Designing an antibody Fv against a fibronectin type-III domain of neurofascin

A surface that mixes charged side chains with exposed aromatic rings poses a chemical problem: covering the rings is favorable, but stripping water from the charges is costly unless they find new partners. The site considered here, on a fibronectin type-III domain of human neurofascin, was such a surface.

Target sequence: RPRDLELTDLAERSVRLTWIPGDANNSPITDYVVQFEEDQFQPGVWHDHSKYPGSVNSAVLRLSPYVNYQFRVIAINEVGSSHPSLPSERYRTSGA

Starting Fv: VH: EVQLVESGGGLIQPGGSLRLSCAASGLTFDFYEMSWVRQAPGKGLEWVSVLYKADITNYAGSVKGRFTISRDNSKNTLYLQMNSLRAEDTAVYYCAREPPYSGLDVWGQGTTVTVSS VL: DIQMTQSPSSLSASVGDRVTITCRASQSVSNVLNWYQQKPGKAPKLLIYAASSLQSGVPSRFSGSGSGTDFTLTISSLQPEDFATYYCQQDYSSLPFTFGPGTKVDIK

Computed backbone of the complex, before any changes:
């Protein structure tokens, strides 16, 4: 599974998420799915945000302002999906 | 199926008031930002107001102090209260929703407001 | 406010042509830039979000590129249903997001 999620480039409506790929073993990672959860309106519920090729380990995520997010990443190969990463630290998007 | 339907437009004299409604079906307001966007005849799109989560609101400078955005979750309806209307407020008014990861992905068909003496 | 400009303001093209429309922001908006199509008498329709991501149900002949201040919408082979006005929109700032002035695409 992906690990060591890091948040950088913090902005009102976006953040860069970076992760370290997990071990691919005998089957190359084809895709990553980024999911988000927020603790204000639908706490404990994880939603799909975006999907990236297995060659990518960083992405800029567009988000709603004034929301307290955490993220997780799921690796996908030809045989299925990994367990999700541990959640990132919480990040509360700000606004003007 | 997600739908937004605006209503409440009409002809009004300058200085008057109107309240626009946007009835939503197939969506929960808590997940989306909701906006009003207007378009004057023959002109481009102009953002008017947004309702963010936790009922945080914002307004275009041209309408601030005169317009109020609000919602009623029990009726799944977004509102725009327009006071002290001016001729330059004449436009088609659209409501639109925005998910956290995308742009304004669902729009209503619009309601027309005409402000004329 | 972040000011958005578009070029050209209008163009005429034939079915099958490759069409390119540009959008410029007065300051960086990262990749948080959307494109909309609007036909007369209709509500706008989202085509592209996050500068280059194609909205579900939008034909693959539409594509977007760019980041920062300069962005491009491309229609690889113009179809009869593509004659419309196209708007860019920055969504980077939580104070007013803004639309470009539009580019009208007419049949030649």

All binding outcomes were computed from the interfaces of predicted structures, and neither was measured. Numbering ran sequentially along each chain, and residues without a heavy-chain or light-chain label belong to the target. A script made each variant from the best design so far, termed the reference, which was replaced only when a variant improved on it.

The first variant changed heavy-chain E to T at position 33, where the glutamate formed a salt bridge with R13 and both hydrogen-bonded to and rested against S64. In this variant, predicted recognition of the target was poorer. No reliable binding geometry emerged, but a short, neutral threonine presumably could not replace the charge pair.

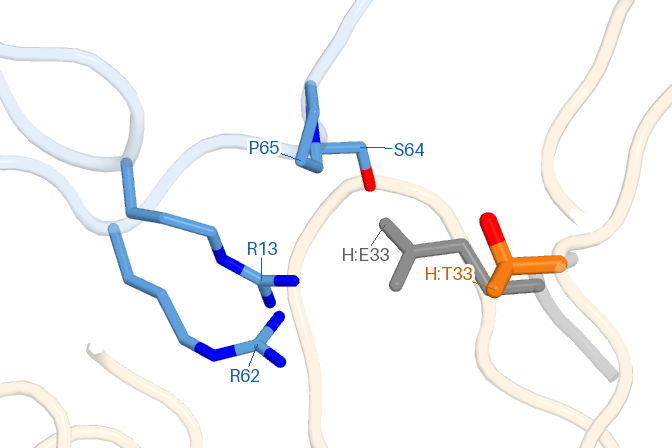
Heavy-chain E to T at position 33, with the old side chain in gray, the new in orange, and target R13, R62, S64 and P65 in blue. Only one of the repeated predictions is pictured each time, with dashes for its possible hydrogen bonds; the text follows the consensus of the predictions, so the two can differ.

Light-chain N to Y at position 31 replaced a residue that only grazed V60. The mutation appeared highly detrimental to predicted binding. The complex could not be modelled with confidence, and so slight an original contact did not explain the loss, although the ring may have lacked room.

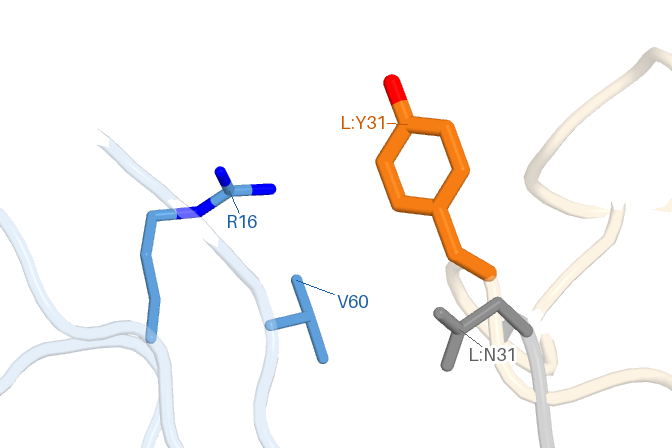
Light-chain N to Y at position 31, with target R16 and V60.

Heavy-chain E to D at position 98 was paired with heavy-chain Y to I at position 101. The glutamate lay against R62 in a salt bridge, and the tyrosine rested on H49. The computed result read as a probable large loss in affinity. Placement of the Fv became uncertain; shorter acidic reach or loss of the ring could have been responsible.

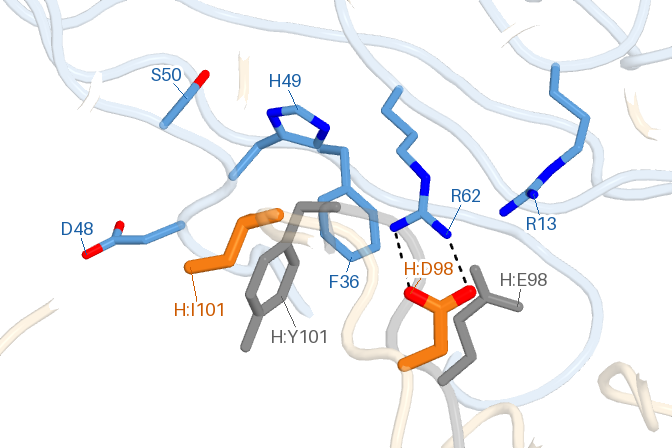
Heavy-chain E to D at position 98 and Y to I at position 101, with target F36, H49 and R62.

Heavy-chain Y to E at position 101 altered that same H49 contact alone. With it in place, the binder was predicted to underperform the reference by a wide margin. No dependable structure resulted. An acid may have been poorly suited to the neighborhood of aromatic F36 and negatively charged D48.

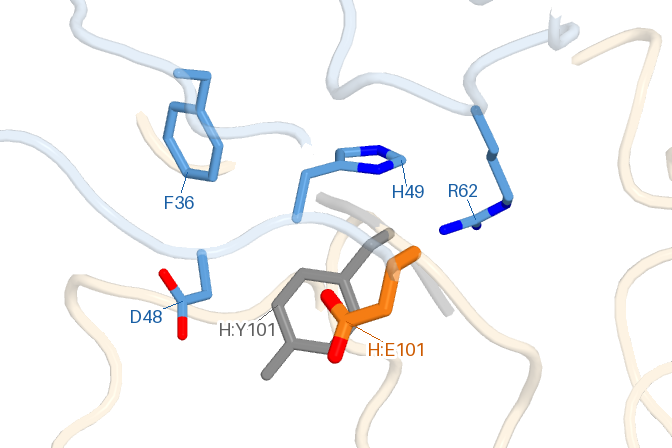
Heavy-chain Y to E at position 101, with target F36, D48, H49 and R62.

The next variant combined heavy-chain K to M at position 53 with light-chain Y to Q at position 92. The lysine contacted F41 and V67, and the tyrosine covered A11. The model expected binding to fall. Methionine kept both contacts, whereas glutamine merely brushed E12, R13 and S14, and light-chain S94 left P65. This suggested weakened light-chain packing, although the mutations were not separated.

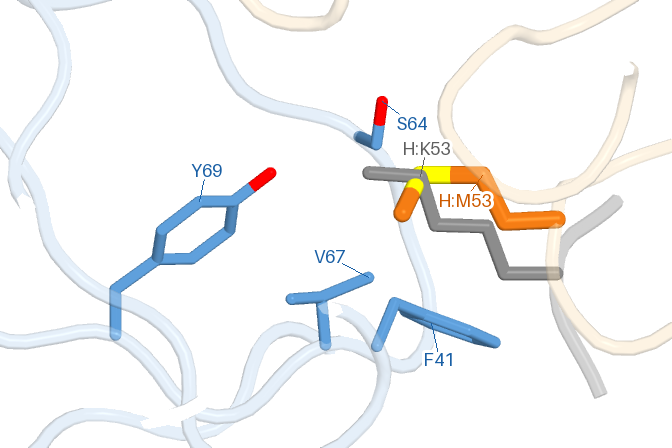
Heavy-chain K to M at position 53, with target F41, S64, V67 and Y69.

Heavy-chain S to E at position 102 changed a residue whose backbone hydrogen-bonded to R62. Here, predicted binding got much worse. The model found no convincing arrangement, and a backbone contact offered no direct explanation, though the added negative charge may have disturbed the loop.

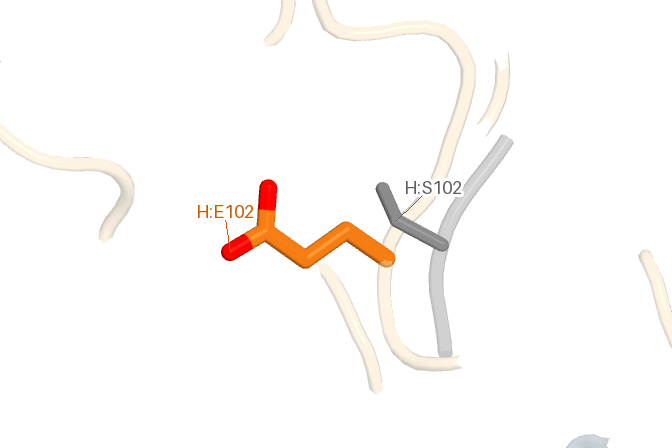
Heavy-chain S to E at position 102.

Heavy-chain A to V at position 54 came with light-chain Y to F at position 92; the old residues touched F41 and A11, respectively. In this variant, predicted recognition was better, and it became the reference. Valine reached Y66 as well as F41, phenylalanine retained A11, and heavy-chain K53 gained a salt bridge with E38. Fuller nonpolar packing and the new charge pair plausibly helped, but neither mutation could be credited alone.

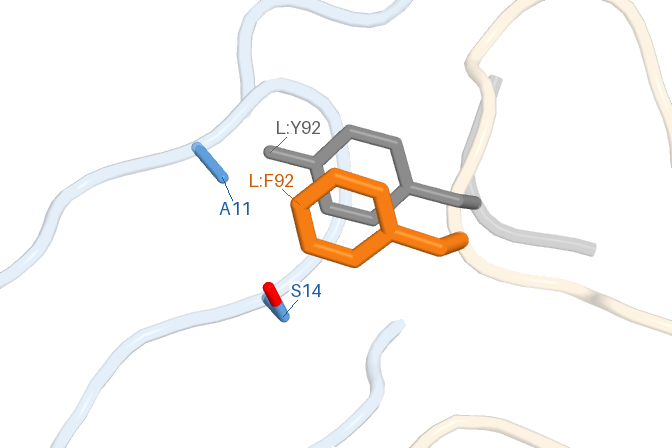
Light-chain Y to F at position 92, with target A11 and S14.

Three heavy-chain mutations followed: D to Y at position 30, Y to N at position 101, and S to R at position 102. The aspartate skimmed F41, the tyrosine lay against F36 and H49, and the serine backbone bonded to R62. The set appeared beneficial to predicted binding and was carried forward. The new tyrosine met F41, asparagine touched H49 and hydrogen-bonded to its backbone, and arginine preserved the backbone bond to R62. Heavy-chain F31 moved from F36 and H47 to F41 and Q42. Aromatic enclosure of F41 and the added hydrogen bond may both have contributed.

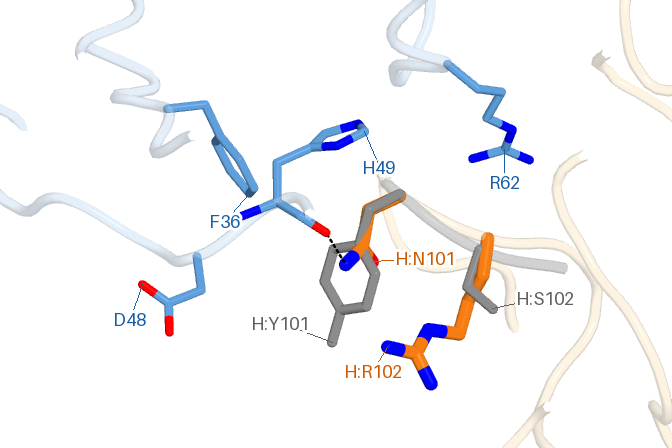
Heavy-chain Y to N at position 101 and S to R at position 102, with target F36, D48, H49 and R62.

Light-chain D to Y at position 91 removed an acid that bridged both R13 and R62. The prediction pointed to a large loss in affinity. The Fv could not be placed reliably, probably because a bulky neutral ring was a poor substitute for a small anion between two arginines.

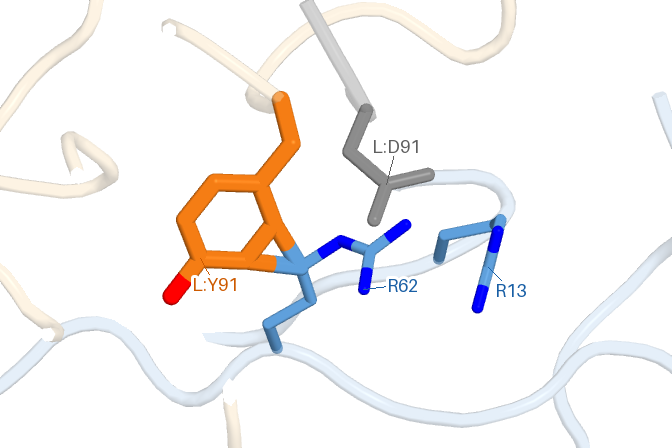
Light-chain D to Y at position 91, with target R13 and R62.

Heavy-chain E to D at position 33 was joined by light-chain S to T at position 30 and light-chain D to G at position 91. The glutamate paired with R13, the serine grazed V60, and the aspartate paired with R13 and R62. With these in place, the modelled binder underperformed the reference. Heavy-chain D33 kept the salt bridge and hydrogen-bonded to S64, and threonine remained marginal, but glycine scarcely reached either arginine and heavy-chain Y30 lost F41. The missing light-chain charge seemed the likeliest cause.

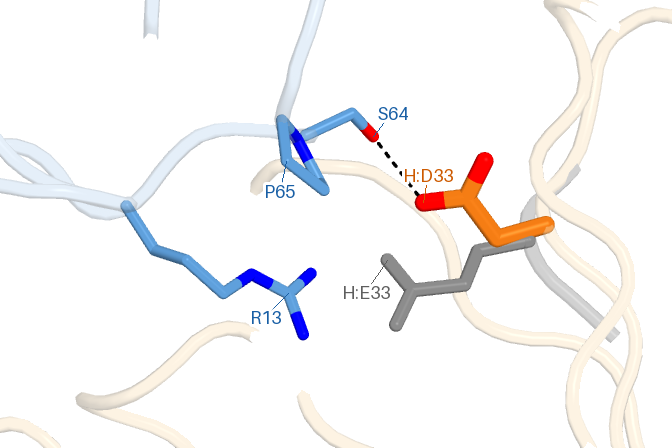
Heavy-chain E to D at position 33, with target R13, S64 and P65.

Heavy-chain E to R at position 33 and I to T at position 56 replaced partners of R13 and Y66, respectively. The model expected binding to fall sharply. No trustworthy complex was obtained. Repulsion from R13 was a plausible reason, perhaps compounded by reduced nonpolar contact with Y66.

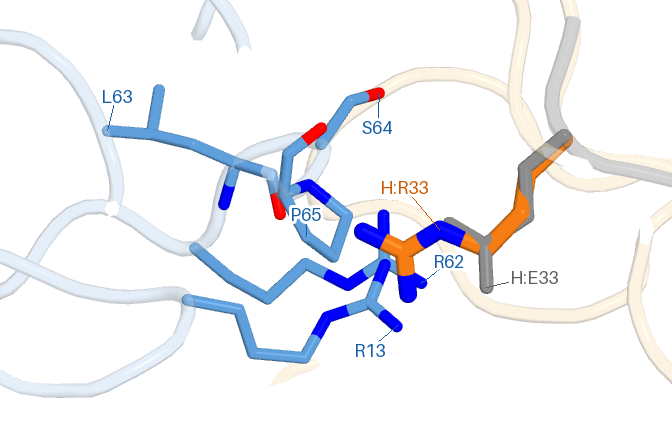
Heavy-chain E to R at position 33, laid onto the earlier design's pose, with target R13, R62 and S64.

Heavy-chain I to R at position 56 accompanied light-chain S to D at position 93 and S to N at position 94. The isoleucine touched Y66, and both serines hydrogen-bonded to E12; light-chain S94 also contacted P65 and G95 and bonded to the A96 backbone. For this combination, predicted binding got worse. Arginine retained Y66, but aspartate sat near the like-charged E12. Asparagine kept a backbone bond to E12, touched E12 and A96, and bonded to R13, which lost its salt bridge with light-chain D91. Repulsion and a rearranged polar network probably contributed.

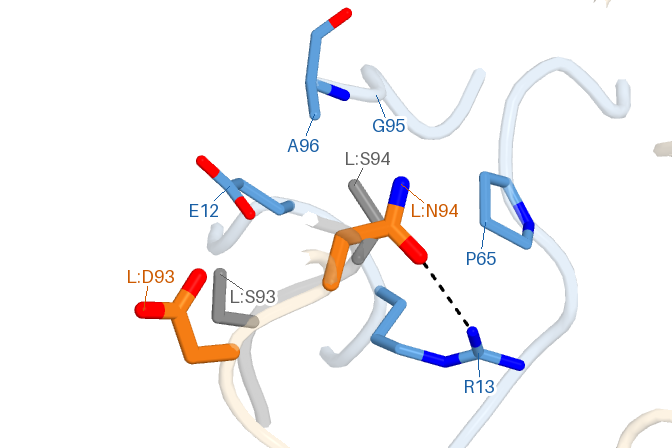
Light-chain S to D at position 93 and S to N at position 94, with target E12, R13, P65 and A96.

Light-chain V to L at position 32 enlarged a residue lying against R62. Predicted recognition was intact but no better, so the reference stood. Leucine added S14 and heavy-chain Y30 bonded to the Q40 backbone, while three light-chain contacts disappeared: D91 with target R13, S93 with target E12, and S94 with target P65. Gains and losses apparently cancelled.

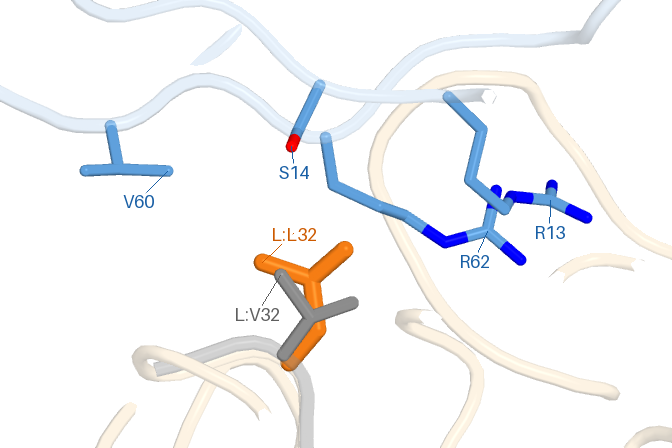
Light-chain V to L at position 32, with target R13, S14, V60 and R62.

Heavy-chain P to S at position 100 was combined with light-chain D to Y at position 91. The proline rested on F36 and made backbone hydrogen bonds to R62 and L63, while the aspartate bridged R13 and R62. The pair appeared strongly detrimental to predicted binding. The Fv shifted: serine kept F36 but exchanged the backbone bonds for a bond to E38, and tyrosine met R62 through packing and a backbone bond. Heavy-chain Y52 moved from Y66 to R13, and heavy-chain E33 lost its salt bridge. The new contacts seemingly could not repay the lost charge pairs.

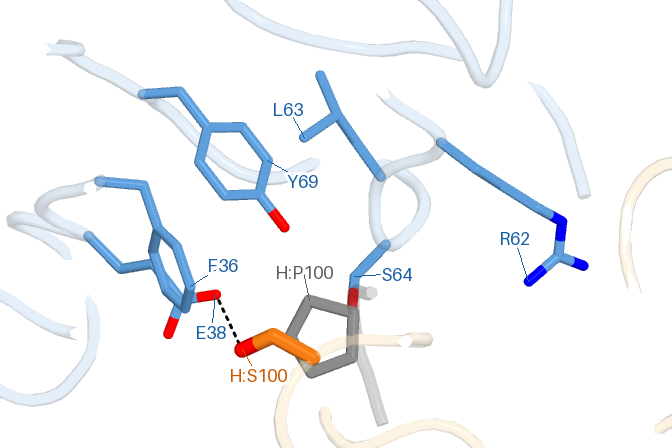
Heavy-chain P to S at position 100, with target F36, E38, R62 and L63.

Another variant carried heavy-chain E to D at position 33, heavy-chain P to N at position 100, and light-chain D to S at position 91. Together, the old residues engaged R13, F36, R62 and L63. The computed result read as a probable steep drop in affinity. In a displaced complex, aspartate bonded only to S64, asparagine kept only F36, and serine hardly reached R62. Losing salt bridges and backbone bonds together likely loosened the hold on both arginines.

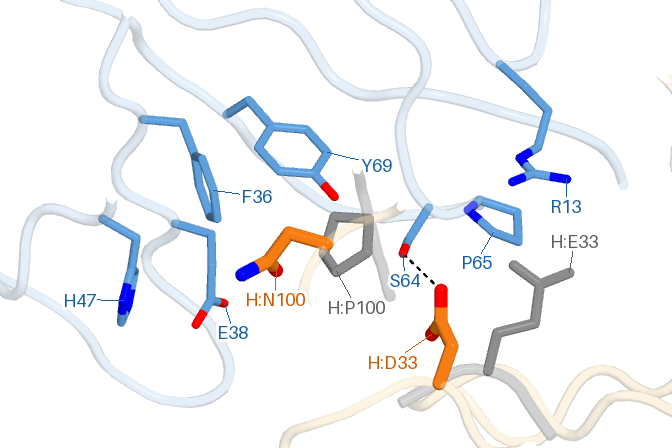
Heavy-chain P to N at position 100 and E to D at position 33, with target R13, F36, E38 and S64.

Light-chain L to Y at position 95 replaced a residue in only glancing contact with E12 and A96. With it in place, the binder was predicted to outperform the reference, and the mutation was kept. Tyrosine settled against A96, although light-chain D91 lost its salt bridge with R13 and light-chain S93 its bond to E12. The larger ring may have filled this edge better, but the contacts only partly explained the gain.

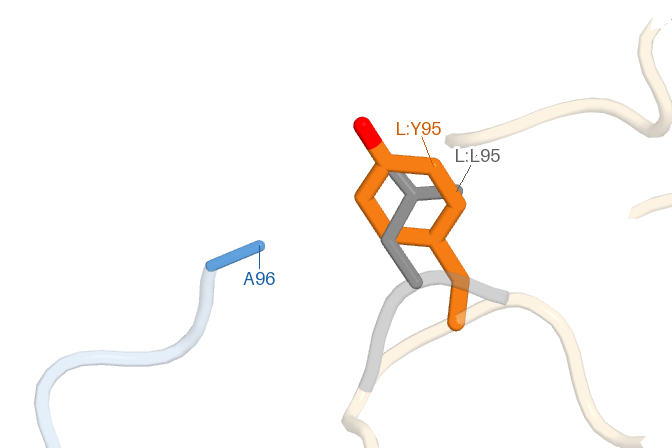
Light-chain L to Y at position 95, with target A96.

Heavy-chain K to P at position 53 was paired with heavy-chain N to I at position 101. The lysine bridged to E38 and touched F41, and the asparagine lay against H49 and bonded to its backbone. The model expected binding to fall substantially. No secure binding geometry was found. Neither new side chain could supply those polar interactions, and proline may also have distorted its loop.

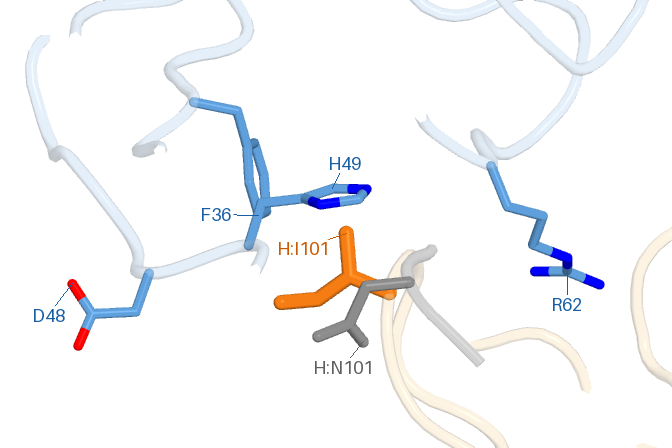
Heavy-chain N to I at position 101, with target F36, D48, H49 and R62.

The best design overall carried heavy-chain Y30, V54, N101 and R102 with light-chain F92 and Y95. It was predicted to bind far better than the starting Fv, with moderate confidence in the modelled interface.

Final Fv: VH: EVQLVESGGGLIQPGGSLRLSCAASGLTFYFYEMSWVRQAPGKGLEWVSVLYKVDITNYAGSVKGRFTISRDNSKNTLYLQMNSLRAEDTAVYYCAREPPNRGLDVWGQGTTVTVSS VL: DIQMTQSPSSLSASVGDRVTITCRASQSVSNVLNWYQQKPGKAPKLLIYAASSLQSGVPSRFSGSGSGTDFTLTISSLQPEDFATYYCQQDFSSYPFTFGPGTKVDIK

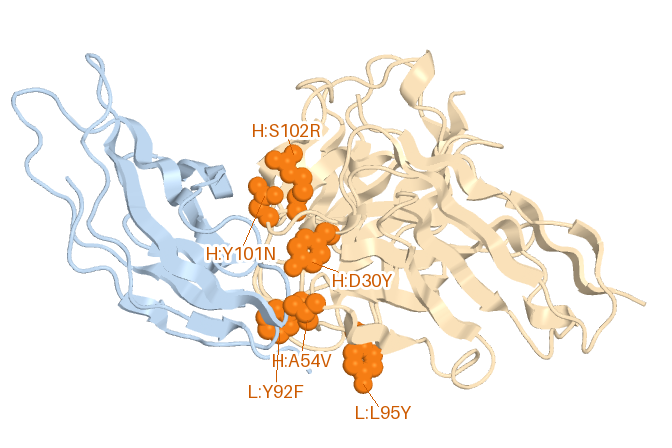
The final complex, with the target in pale blue, the binder in pale orange, and side chains that differ from the start as orange spheres.

The predictions favored acidic partners for the target's arginines: heavy-chain E33 for R13, and heavy-chain E98 and light-chain D91 for R62. Backbone hydrogen bonds from heavy-chain P99, P100 and R102 also held R62, with heavy-chain P100 additionally engaging F36 and L63. Nearby, they favored a positive heavy-chain K53 opposite E38 and a neutral, hydrogen-bonding heavy-chain N101 at H49.

Around this polar center, the preferred side chains were aromatic or aliphatic: heavy-chain Y30 and F31 on F41, heavy-chain Y52, V54 and I56 on Y66, light-chain F92 on A11, and light-chain Y95 on A96. Of the retained mutations, only the one at light-chain position 95 was tested alone. A small, polar light-chain S94 suited E12, and light-chain position 32 accepted either valine or leucine.

The predictions disfavored removing the acid at heavy-chain position 33 or light-chain position 91, introducing glutamate at heavy-chain position 101 or 102, and placing tyrosine at light-chain position 31. On the less direct evidence of combined mutations, they also argued against replacing heavy-chain P100 or K53, putting isoleucine at heavy-chain position 101, or setting an acid beside E12.